Student: The target is the DUF2019 domain-containing protein from Actinomycetes, numbered sequentially along the chain shown: MTSSVPPDVPALIERYEALAVAWDTEAVAKRANKIFDQLHAIALHLRPDAEGRKRLEALLAHPNRGVRLKAAGDCLAWASPAAVSALEELVTPRGRHSLSAETTLQEFRAGRMSVDW
The starting binder is a nanobody, numbered the same way: EVQLVESGGGVVQPGGSLRLSCVASRISFGVDNVAWYRQTPGNQRDWLATITDGRRPLYADSVKGRFTVSRDNAKNTVYLQMNSLRPEDTALYYCRDDVRFYWGQGTLVTVSS

Computed backbone of the complex, before any changes:
Amino acid sequence: MTSSVPPDVPALIERYEALAVAWDTEAVAKRANKIFDQLHAIALHLRPDAEGRKRLEALLAHPNRGVRLKAAGDCLAWASPAAVSALEELVTPRGRHSLSAETTLQEFRAGRMSVDW
Amino acid sequence: EVQLVESGGGVVQPGGSLRLSCVASRISFGVDNVAWYRQTPGNQRDWLATITDGRRPLYADSVKGRFTVSRDNAKNTVYLQMNSLRPEDTALYYCRDDVRFYWGQGTLVTVSS
């Protein structure tokens, strides 16, 4: 049904962005988890690729706070300094996702966060 | 994959108490970074409380003093103790992995006489 050939990085980033926007506003937990699974799969494809990492880091400046949060979390897999900065910017000023960003930063800095999954 | 399972929901009278449980599996350590949310029909999920390994619980103003979050690492479980329950606390209650942003399936709490 789906293609056996992975989409290229630009296509994956476009899909990731759209999915992250949908994830951020999804009111049904089961559907949010399905979107999350797709986002995670894309992040896994992008993680080993230098262009993939660069493109995902570009989403750290996205106007949607949910996209920034999700992208920052994925970019912590390579300890991205930009992801840390993006999470700090989500903590202050207080707004949507500030608590999640603060928690993520605390766990990452403490070395308690597994990024190898 | 990560799996969170809520339990302990049910019907309780106003002024009553209820304890919810969130059991995690496939997470590297216990129930680090777990938050509780609730959802009423037609609304987004509202954050209630967060607990981390640092044992620094945080609470939404709407539940502070009535709800207490705690953890039992040996059981890989996070609890939400809800006291002085009101009809407006009626909702579907979720726990969430606040690092991976993954939800449980929810457990229903109904506060009714």
Everything said here about structure and binding is a plausible estimate from a structure prediction model; nothing has been measured.

Student: The first mutant puts histidine in place of Tyr102. That tyrosine sits in the binder's CDR3 and packs on the target's Asn33 and Phe36. What happens?

Tutor: It scores below the starting design, which remains the current lead. The model finds no placement it trusts, so His102's contacts can't be read. Histidine's smaller, more polar ring probably offers Phe36 less aromatic surface.

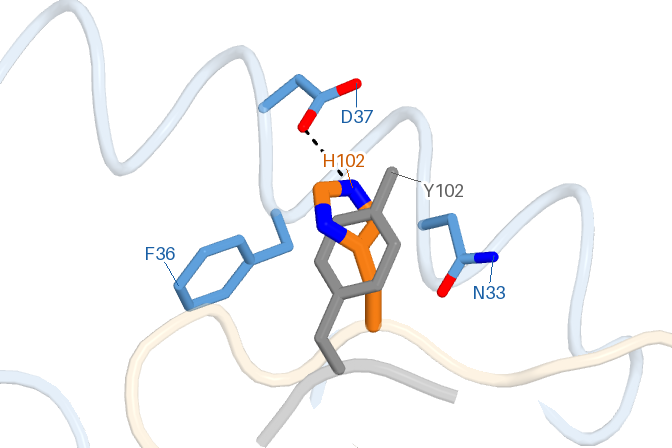
Histidine in place of Tyr102, with the old side chain in gray, the new one in orange and the target's Asn33, Phe36 and Asp37 in blue. Only one of the repeated predictions is pictured each time, with dashes for its possible hydrogen bonds; a bond that most other predictions lack is treated as absent in the text.

Student: Next, three substitutions together: arginine in place of Gly30 in CDR1, and threonine in place of Val99 and glycine in place of Arg100 in CDR3. Gly30 has no steady target contact, Val99 packs on the target's Met113, and Arg100 packs on its Trp117.

Tutor: This mutant is predicted to impair binding severely, and the current lead stands. Again there is no reliable placement to inspect. Glycine leaves nothing at position 100 to cover Trp117, which may contribute, but the three changes can't be separated.

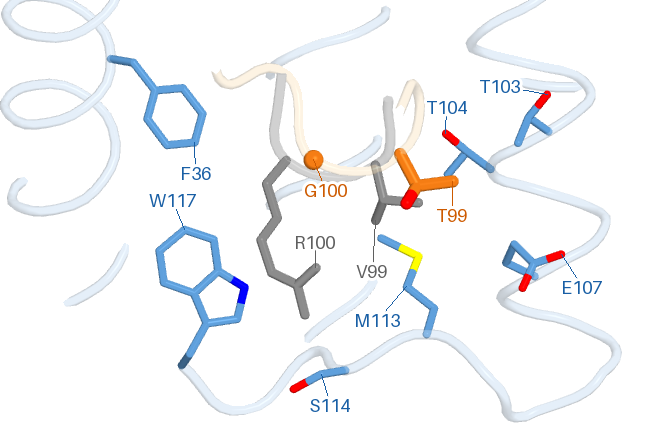
Threonine in place of Val99 and glycine in place of Arg100, near the target's Met113 and Trp117.

Student: Now tyrosine in place of Phe101, also in CDR3. The phenylalanine packs on the target's Trp23 and Leu69.

Tutor: Binding is predicted to improve, so Tyr101 is carried forward in a new current lead. The ring still packs on Trp23 and Leu69, and now also meets Ser100 and hydrogen-bonds to Thr104. The added hydroxyl probably helps by giving a greasy contact a polar partner as well.

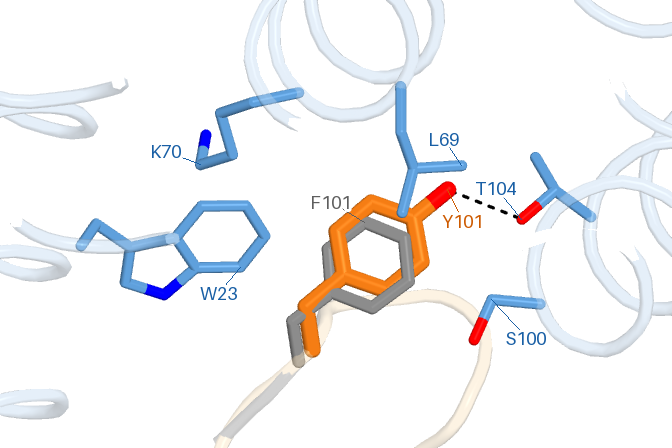
Tyrosine in place of Phe101, beside the target's Trp23, Leu69, Ser100 and Thr104.

Student: The next mutant combines tyrosine in place of Leu58 in CDR2 with phenylalanine in place of Arg96 and methionine in place of Tyr102, both in CDR3. Leu58 only grazes the target's Leu99, Arg96 hydrogen-bonds to Ser100, and Tyr102 packs on Asn33 and Phe36.

Tutor: It scores far below the current lead, which is kept. The model can't place the complex with confidence. Phenylalanine's side chain can't replace arginine's hydrogen bond, and methionine has no aromatic ring; either loss could matter, but the set doesn't say which does.

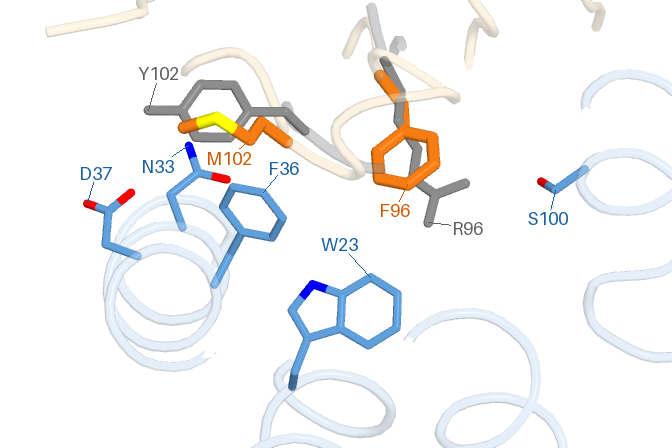
Phenylalanine in place of Arg96 and methionine in place of Tyr102, with the target's Asn33, Phe36 and Ser100.

Student: What about glutamate in place of Asp98? The aspartate, in CDR3, lies near the target's Ser100, Thr103 and Thr104 but makes little contact.

Tutor: This one scores above the current lead and replaces it, so Glu98 stays. The new side chain hydrogen-bonds to Ser100. The charge is unchanged, so the likely benefit is glutamate's extra length.

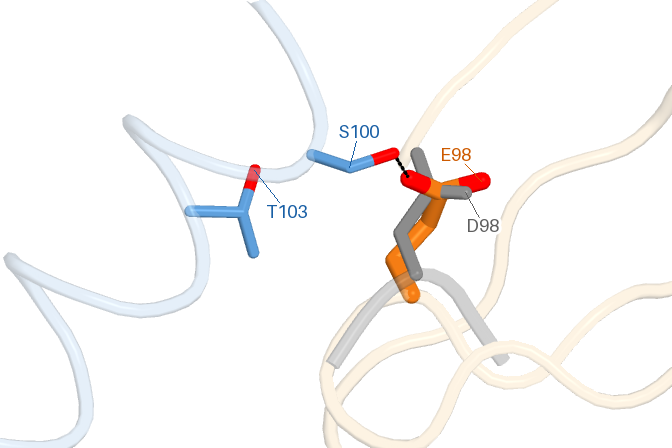
Glutamate in place of Asp98, facing the target's Ser100 and Thr103.

Student: Then proline in place of Val99. In the current lead, that valine packs on the target's Thr103, Thr104, Glu107 and Met113.

Tutor: Binding is predicted to be greatly impaired, and Val99 is retained. Pro99 keeps only a light touch on Met113, and the binder's Tyr101 loses its packing on Ser100, though Trp103 gains contact with the target's Asn33. Proline is rigid, so the loop may settle less favorably in this particular sequence.

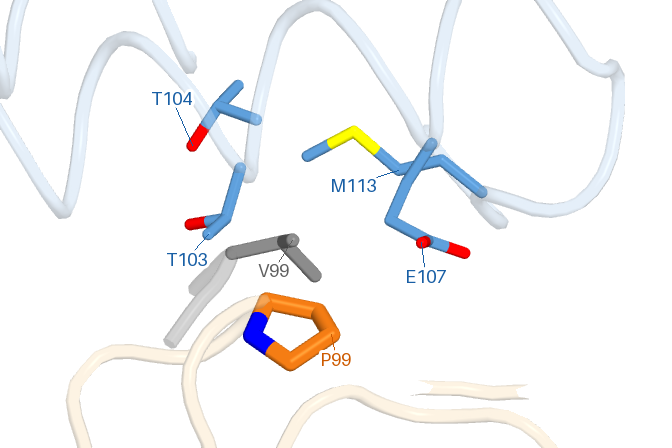
Proline in place of Val99, near the target's Thr103, Thr104, Glu107 and Met113.

Student: The next mutant has proline in place of Val99 again, now with two CDR2 substitutions: leucine in place of Thr52 and tyrosine in place of Asp53. Thr52 barely meets the target's Thr103 and Glu107, while Asp53 packs on Arg112.

Tutor: Together they are predicted to improve binding, and all three enter the new current lead. Pro99 now packs on the same four residues as the valine did, and its backbone hydrogen-bonds to Thr104. Tyr53 still packs on Arg112, and Leu52 lightly touches Leu99 and Thr103. Some contacts go, including Arg100's packing on Trp117. Since proline alone did badly, its effect seems to depend on its neighbors, but which CDR2 change matters is unresolved.

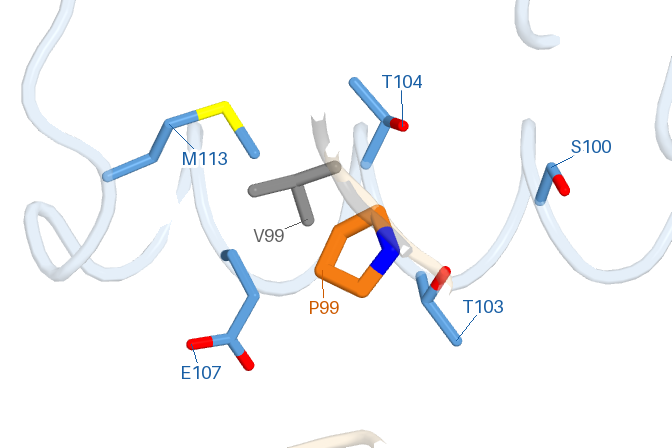
Proline in place of Val99, made alongside the CDR2 substitutions, with the target's Thr103, Thr104, Glu107 and Met113.

Student: Another triple: threonine in place of Tyr53, serine in place of Pro99 and phenylalanine in place of Tyr101. Tyr53 packs on the target's Arg112, Pro99 has the contacts just described, and Tyr101 packs on Trp23, Leu69 and Ser100 while hydrogen-bonding to Thr104.

Tutor: The mutant scores below the current lead, which doesn't change. Thr53 still packs on Arg112, but Ser99 only skims Thr103, Thr104 and Met113 and loses the backbone hydrogen bond. Phe101 keeps its packing and adds Lys70, yet it has no hydroxyl to bond with Thr104. That loss is a plausible part of the cost, though not an isolated one.

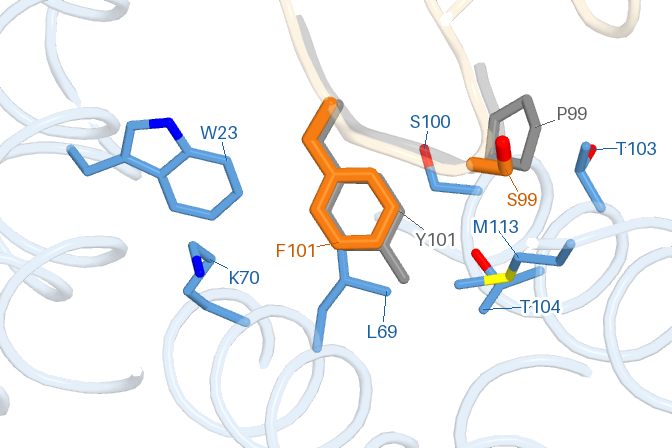
Serine in place of Pro99 and phenylalanine in place of Tyr101, with the target's Trp23, Leu69, Thr103 and Thr104.

Student: Now alanine in place of Ser28 in CDR1, paired with arginine in place of Tyr101. Ser28 barely reaches the target's Trp117; Tyr101 has the packing and hydrogen bond we just covered.

Tutor: The pair is predicted to improve binding, and both substitutions are carried forward. Ala28 packs on Trp117. Arg101 still packs on Trp23, Leu69 and Ser100, adds His97, and hydrogen-bonds to His97 and Ser100 in place of Thr104. Nearby, Arg100 now packs on Phe36 and hydrogen-bonds to the backbone of Ser114, while Arg96 loses its bond to Ser100. Arginine's long side chain can both pack and hydrogen-bond, which may suit this mixed surface, but the pair doesn't show how much each change contributes.

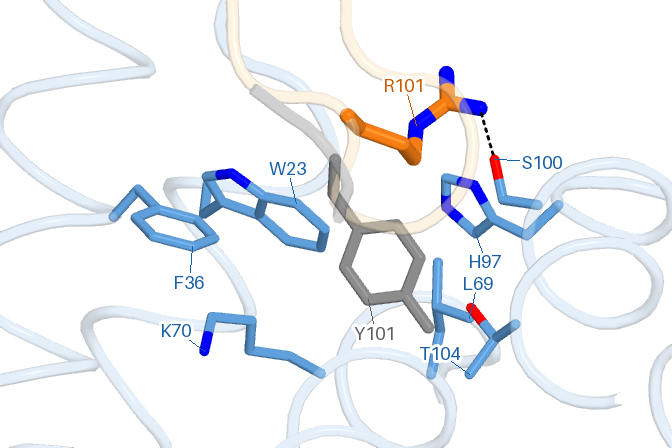
Arginine in place of Tyr101, among the target's Trp23, Leu69, His97 and Ser100.

Student: The next set is tyrosine in place of Leu52, phenylalanine in place of Tyr53 and glycine in place of Arg100. Leu52 makes slight contact with the target's Leu99 and Thr103, Tyr53 packs on Arg112, and Arg100 packs on Phe36 and Met113 besides its bond to Ser114's backbone.

Tutor: It scores far below the current lead, which survives. The whole binder shifts: Gly100 merely brushes Trp23, and the binder's Ala28 and Phe29 come away from Trp117. The CDR2 residues largely keep their contacts, and Phe53's backbone even gains a hydrogen bond to Gln106. Losing arginine's entire side chain is a reasonable suspect, but the changes were made together.

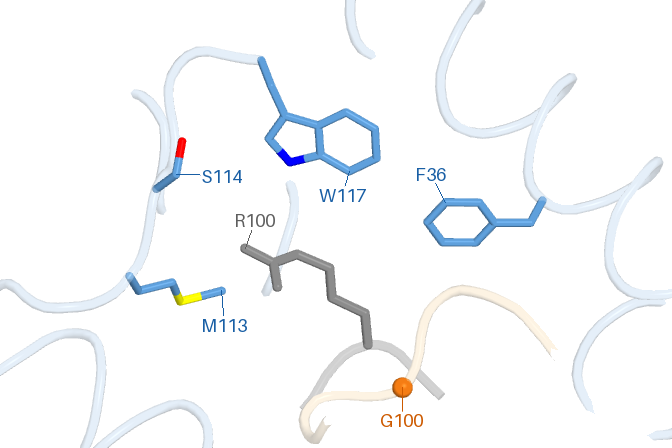
Glycine in place of Arg100, near the target's Phe36, Met113, Ser114 and Trp117.

Student: What of serine in place of Ala28, valine in place of Leu52 and tryptophan in place of Tyr53? The alanine packs on the target's Trp117, the leucine grazes Leu99 and Thr103, and the tyrosine packs on Arg112.

Tutor: This mutant scores level with the current lead, so nothing is carried forward. Ser28 has no steady contact and Val52 just touches Leu99. Trp53 trades Arg112 for Gln106, packing on it and hydrogen-bonding to it through the backbone. The losses and gains may roughly cancel.

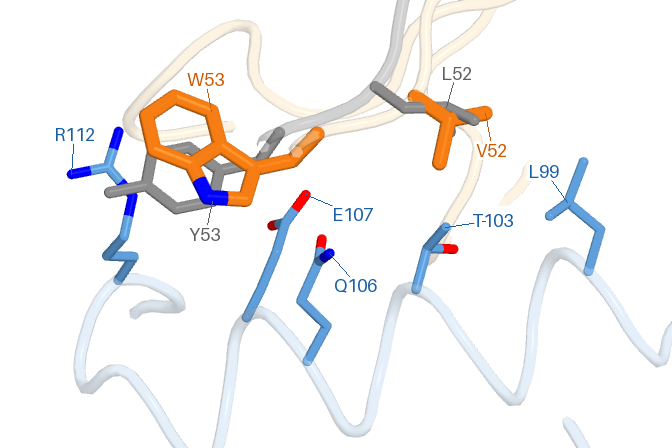
Valine in place of Leu52 and tryptophan in place of Tyr53, with the target's Leu99, Gln106 and Arg112.

Student: Three CDR3 substitutions next: aspartate in place of Glu98, alanine in place of Pro99 and tryptophan in place of Tyr102. Glu98 packs on the target's Leu99 and Thr103 and hydrogen-bonds to Ser100 through both side chain and backbone. Pro99 packs on Thr103, Thr104 and Met113, with its backbone bonded to Thr104. Tyr102 packs on Asn33 and Phe36 and hydrogen-bonds to Asp37.

Tutor: Binding is predicted to suffer badly, and the current lead holds. No trustworthy placement emerges. Aspartate is shorter than glutamate, and tryptophan is bulkier than tyrosine and lacks its hydroxyl, so several contacts could be at risk; the combination can't rank them.

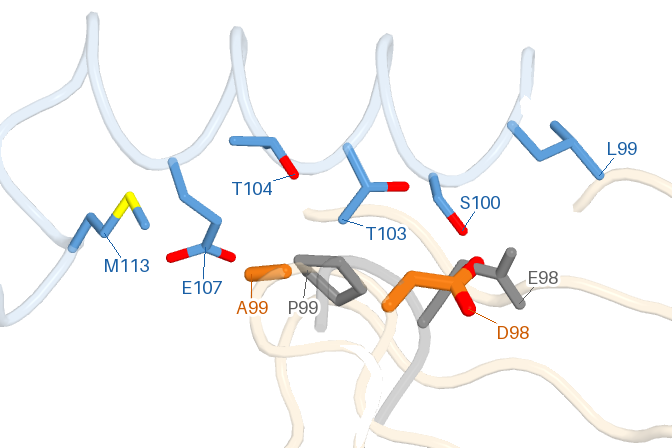
Aspartate in place of Glu98 and alanine in place of Pro99, facing the target's Ser100, Thr103, Thr104 and Met113.

Student: Then serine in place of Tyr53, together with arginine in place of Glu98. Tyr53 packs on the target's Arg112, and Glu98 has the Ser100 bonds and the packing already mentioned.

Tutor: The result is far below the current lead, which is unchanged. The model again settles on no dependable placement. Arginine reverses the charge at position 98 and serine removes an aromatic ring at 53; either may hurt, and they aren't tested apart.

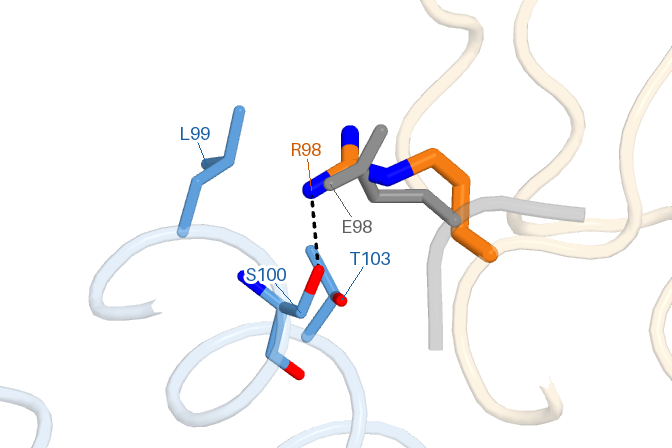
Arginine in place of Glu98, near the target's Leu99, Ser100 and Thr103.

Student: A single substitution now: tyrosine in place of the binder's Asn33 in CDR1. The asparagine packs on the target's Thr103 and hydrogen-bonds to Glu107.

Tutor: It makes no real difference to predicted binding, so the current lead keeps Asn33. Tyr33 packs on Thr103, Gln106 and Glu107, but the hydrogen bond to Glu107 is gone. Around it, Arg100 gains a salt bridge with Glu107 and gives up its bond to Ser114's backbone. The larger ring's extra packing may simply offset the lost polar contacts.

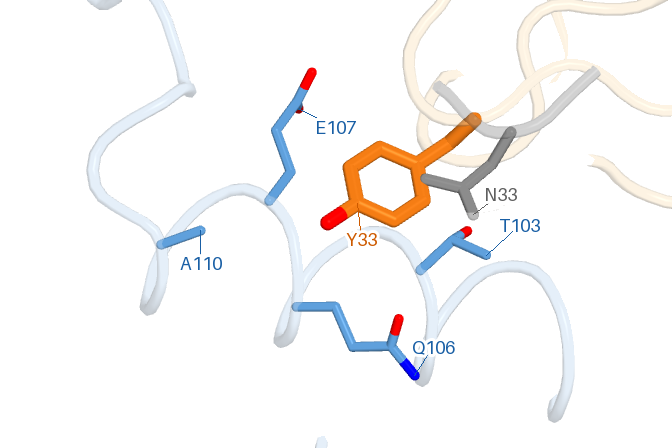
Tyrosine in place of the binder's Asn33, beside the target's Thr103, Gln106 and Glu107.

Student: Next, methionine in place of Arg101 and serine in place of Tyr102. Arg101 packs on the target's Trp23, Leu69, His97 and Ser100 and hydrogen-bonds to the last two; Tyr102 packs on Asn33 and Phe36 and bonds to Asp37.

Tutor: This mutant is predicted to impair binding heavily, leaving the current lead in place. Met101 still packs on Trp23 and Leu69, and adds Phe36, but loses both hydrogen bonds. Ser102 scarcely meets Asn33. In CDR1, Ala28 and Phe29 also lose Trp117. Swapping a large aromatic side chain for a tiny polar one probably costs packing, though the methionine may share the blame.

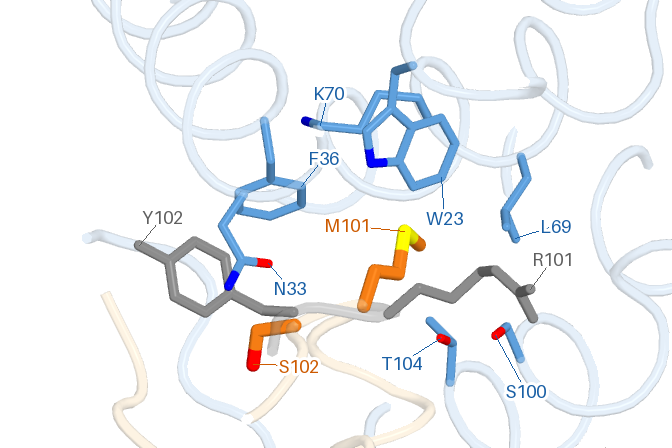
Methionine in place of Arg101 and serine in place of Tyr102, with the target's Trp23, Asn33, Phe36 and Ser100.

Student: Another triple: glutamate in place of Asp32 in CDR1, asparagine in place of Arg55 in CDR2 and phenylalanine in place of Arg100 in CDR3. Asp32 forms a salt bridge with the target's Arg112, despite sitting close to the like-charged Glu107. Arg55 forms one with Glu102. Arg100 packs on Phe36 and Met113 and bonds to Ser114's backbone.

Tutor: It falls far below the current lead, which remains. The binder shifts, Glu32 and Asn55 have no steady contacts, and Phe100 packs on Met113 alone. Asparagine is uncharged, so it can't replace the salt bridge to Glu102; how much that matters beside the other two changes is unclear.

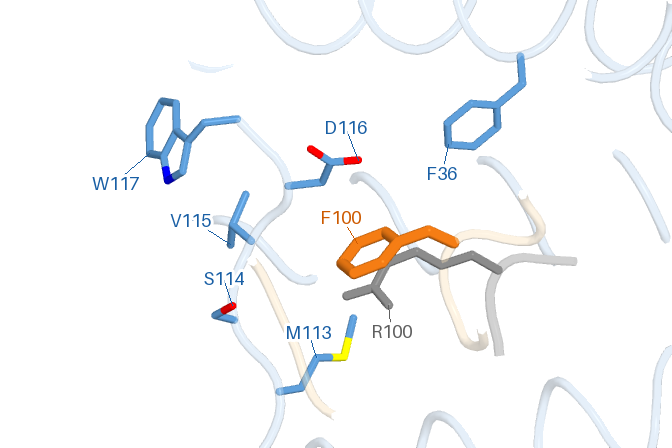
Phenylalanine in place of Arg100, near the target's Phe36, Met113 and Ser114.

Student: And leucine in place of Arg55 with lysine in place of Pro99? The arginine has its salt bridge to the target's Glu102; the proline packs on Thr103, Thr104 and Met113, with its backbone bonded to Thr104.

Tutor: Predicted binding is much weaker, and the current lead stays. Leu55 touches nothing steadily. Lys99 keeps the backbone bond and the threonine packing but exchanges Met113 for Glu107. Elsewhere, Asp32 loses its salt bridge with Arg112, and the binder's Asn33 its hydrogen bond to Glu107. Leucine can't form a salt bridge, a likely but unisolated part of the loss.

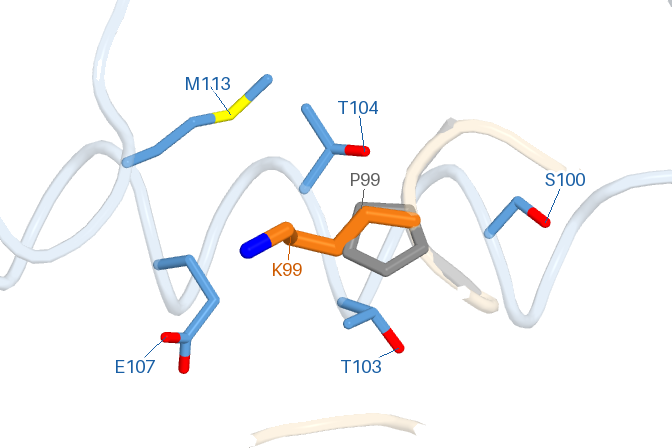
Lysine in place of Pro99, with the target's Thr103, Thr104, Glu107 and Met113.

Student: Which design is best overall, and how does it compare with the start?

Tutor: It is the lead that gained Ala28 and Arg101, and it also carries Leu52, Tyr53, Glu98 and Pro99. It scores far above the starting design, with a confidently predicted interface: EVQLVESGGGVVQPGGSLRLSCVASRIAFGVDNVAWYRQTPGNQRDWLATILYGRRPLYADSVKGRFTVSRDNAKNTVYLQMNSLRPEDTALYYCRDEPRRYWGQGTLVTVSS

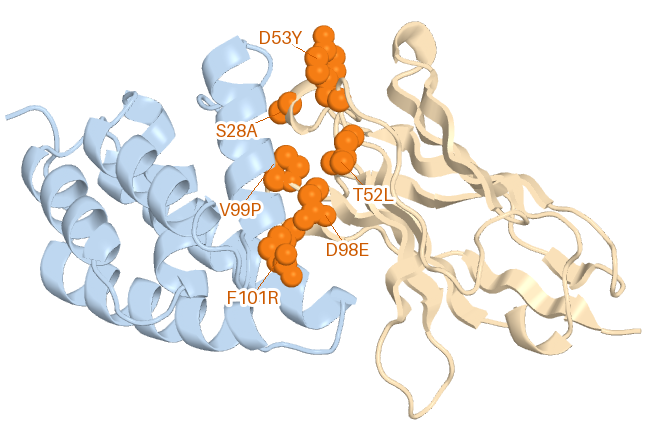
The whole final complex, with the target in pale blue, the binder in pale orange and the side chains that differ from the start as orange spheres.

Student: So what does this target want from a binder?

Tutor: The predictions favor a CDR3 that combines packing with hydrogen bonds. At 102, keep tyrosine against Asn33, Phe36 and Asp37: histidine alone scores below it, and methionine, tryptophan and serine appear only in mutants that do far worse. At 101, the side chain should pack on Trp23 and Leu69 while offering a polar group. Tyrosine beats phenylalanine directly, and arginine does well when paired with Ala28.

At 98, glutamate is favored over aspartate for reaching Ser100; avoid reversing its charge, with the caution that arginine was tried only alongside another change. Proline at 99 depends on context: it fails alone but succeeds with Leu52 and Tyr53. Arginine at 100 looks worth keeping, since glycine and phenylalanine occur only in poor combinations.

Outside CDR3, the modelled salt bridges from Arg55 to Glu102 and from Asp32 to Arg112 argue for keeping those charges, though neither position was tested alone. CDR1 and CDR2 also offer some freedom: Asn33 can become tyrosine at no predicted cost, and serine at 28, valine at 52 and tryptophan at 53 are tolerated together. What to avoid, above all, is trading CDR3's large or hydrogen-bonding side chains for ones that can't do the same work.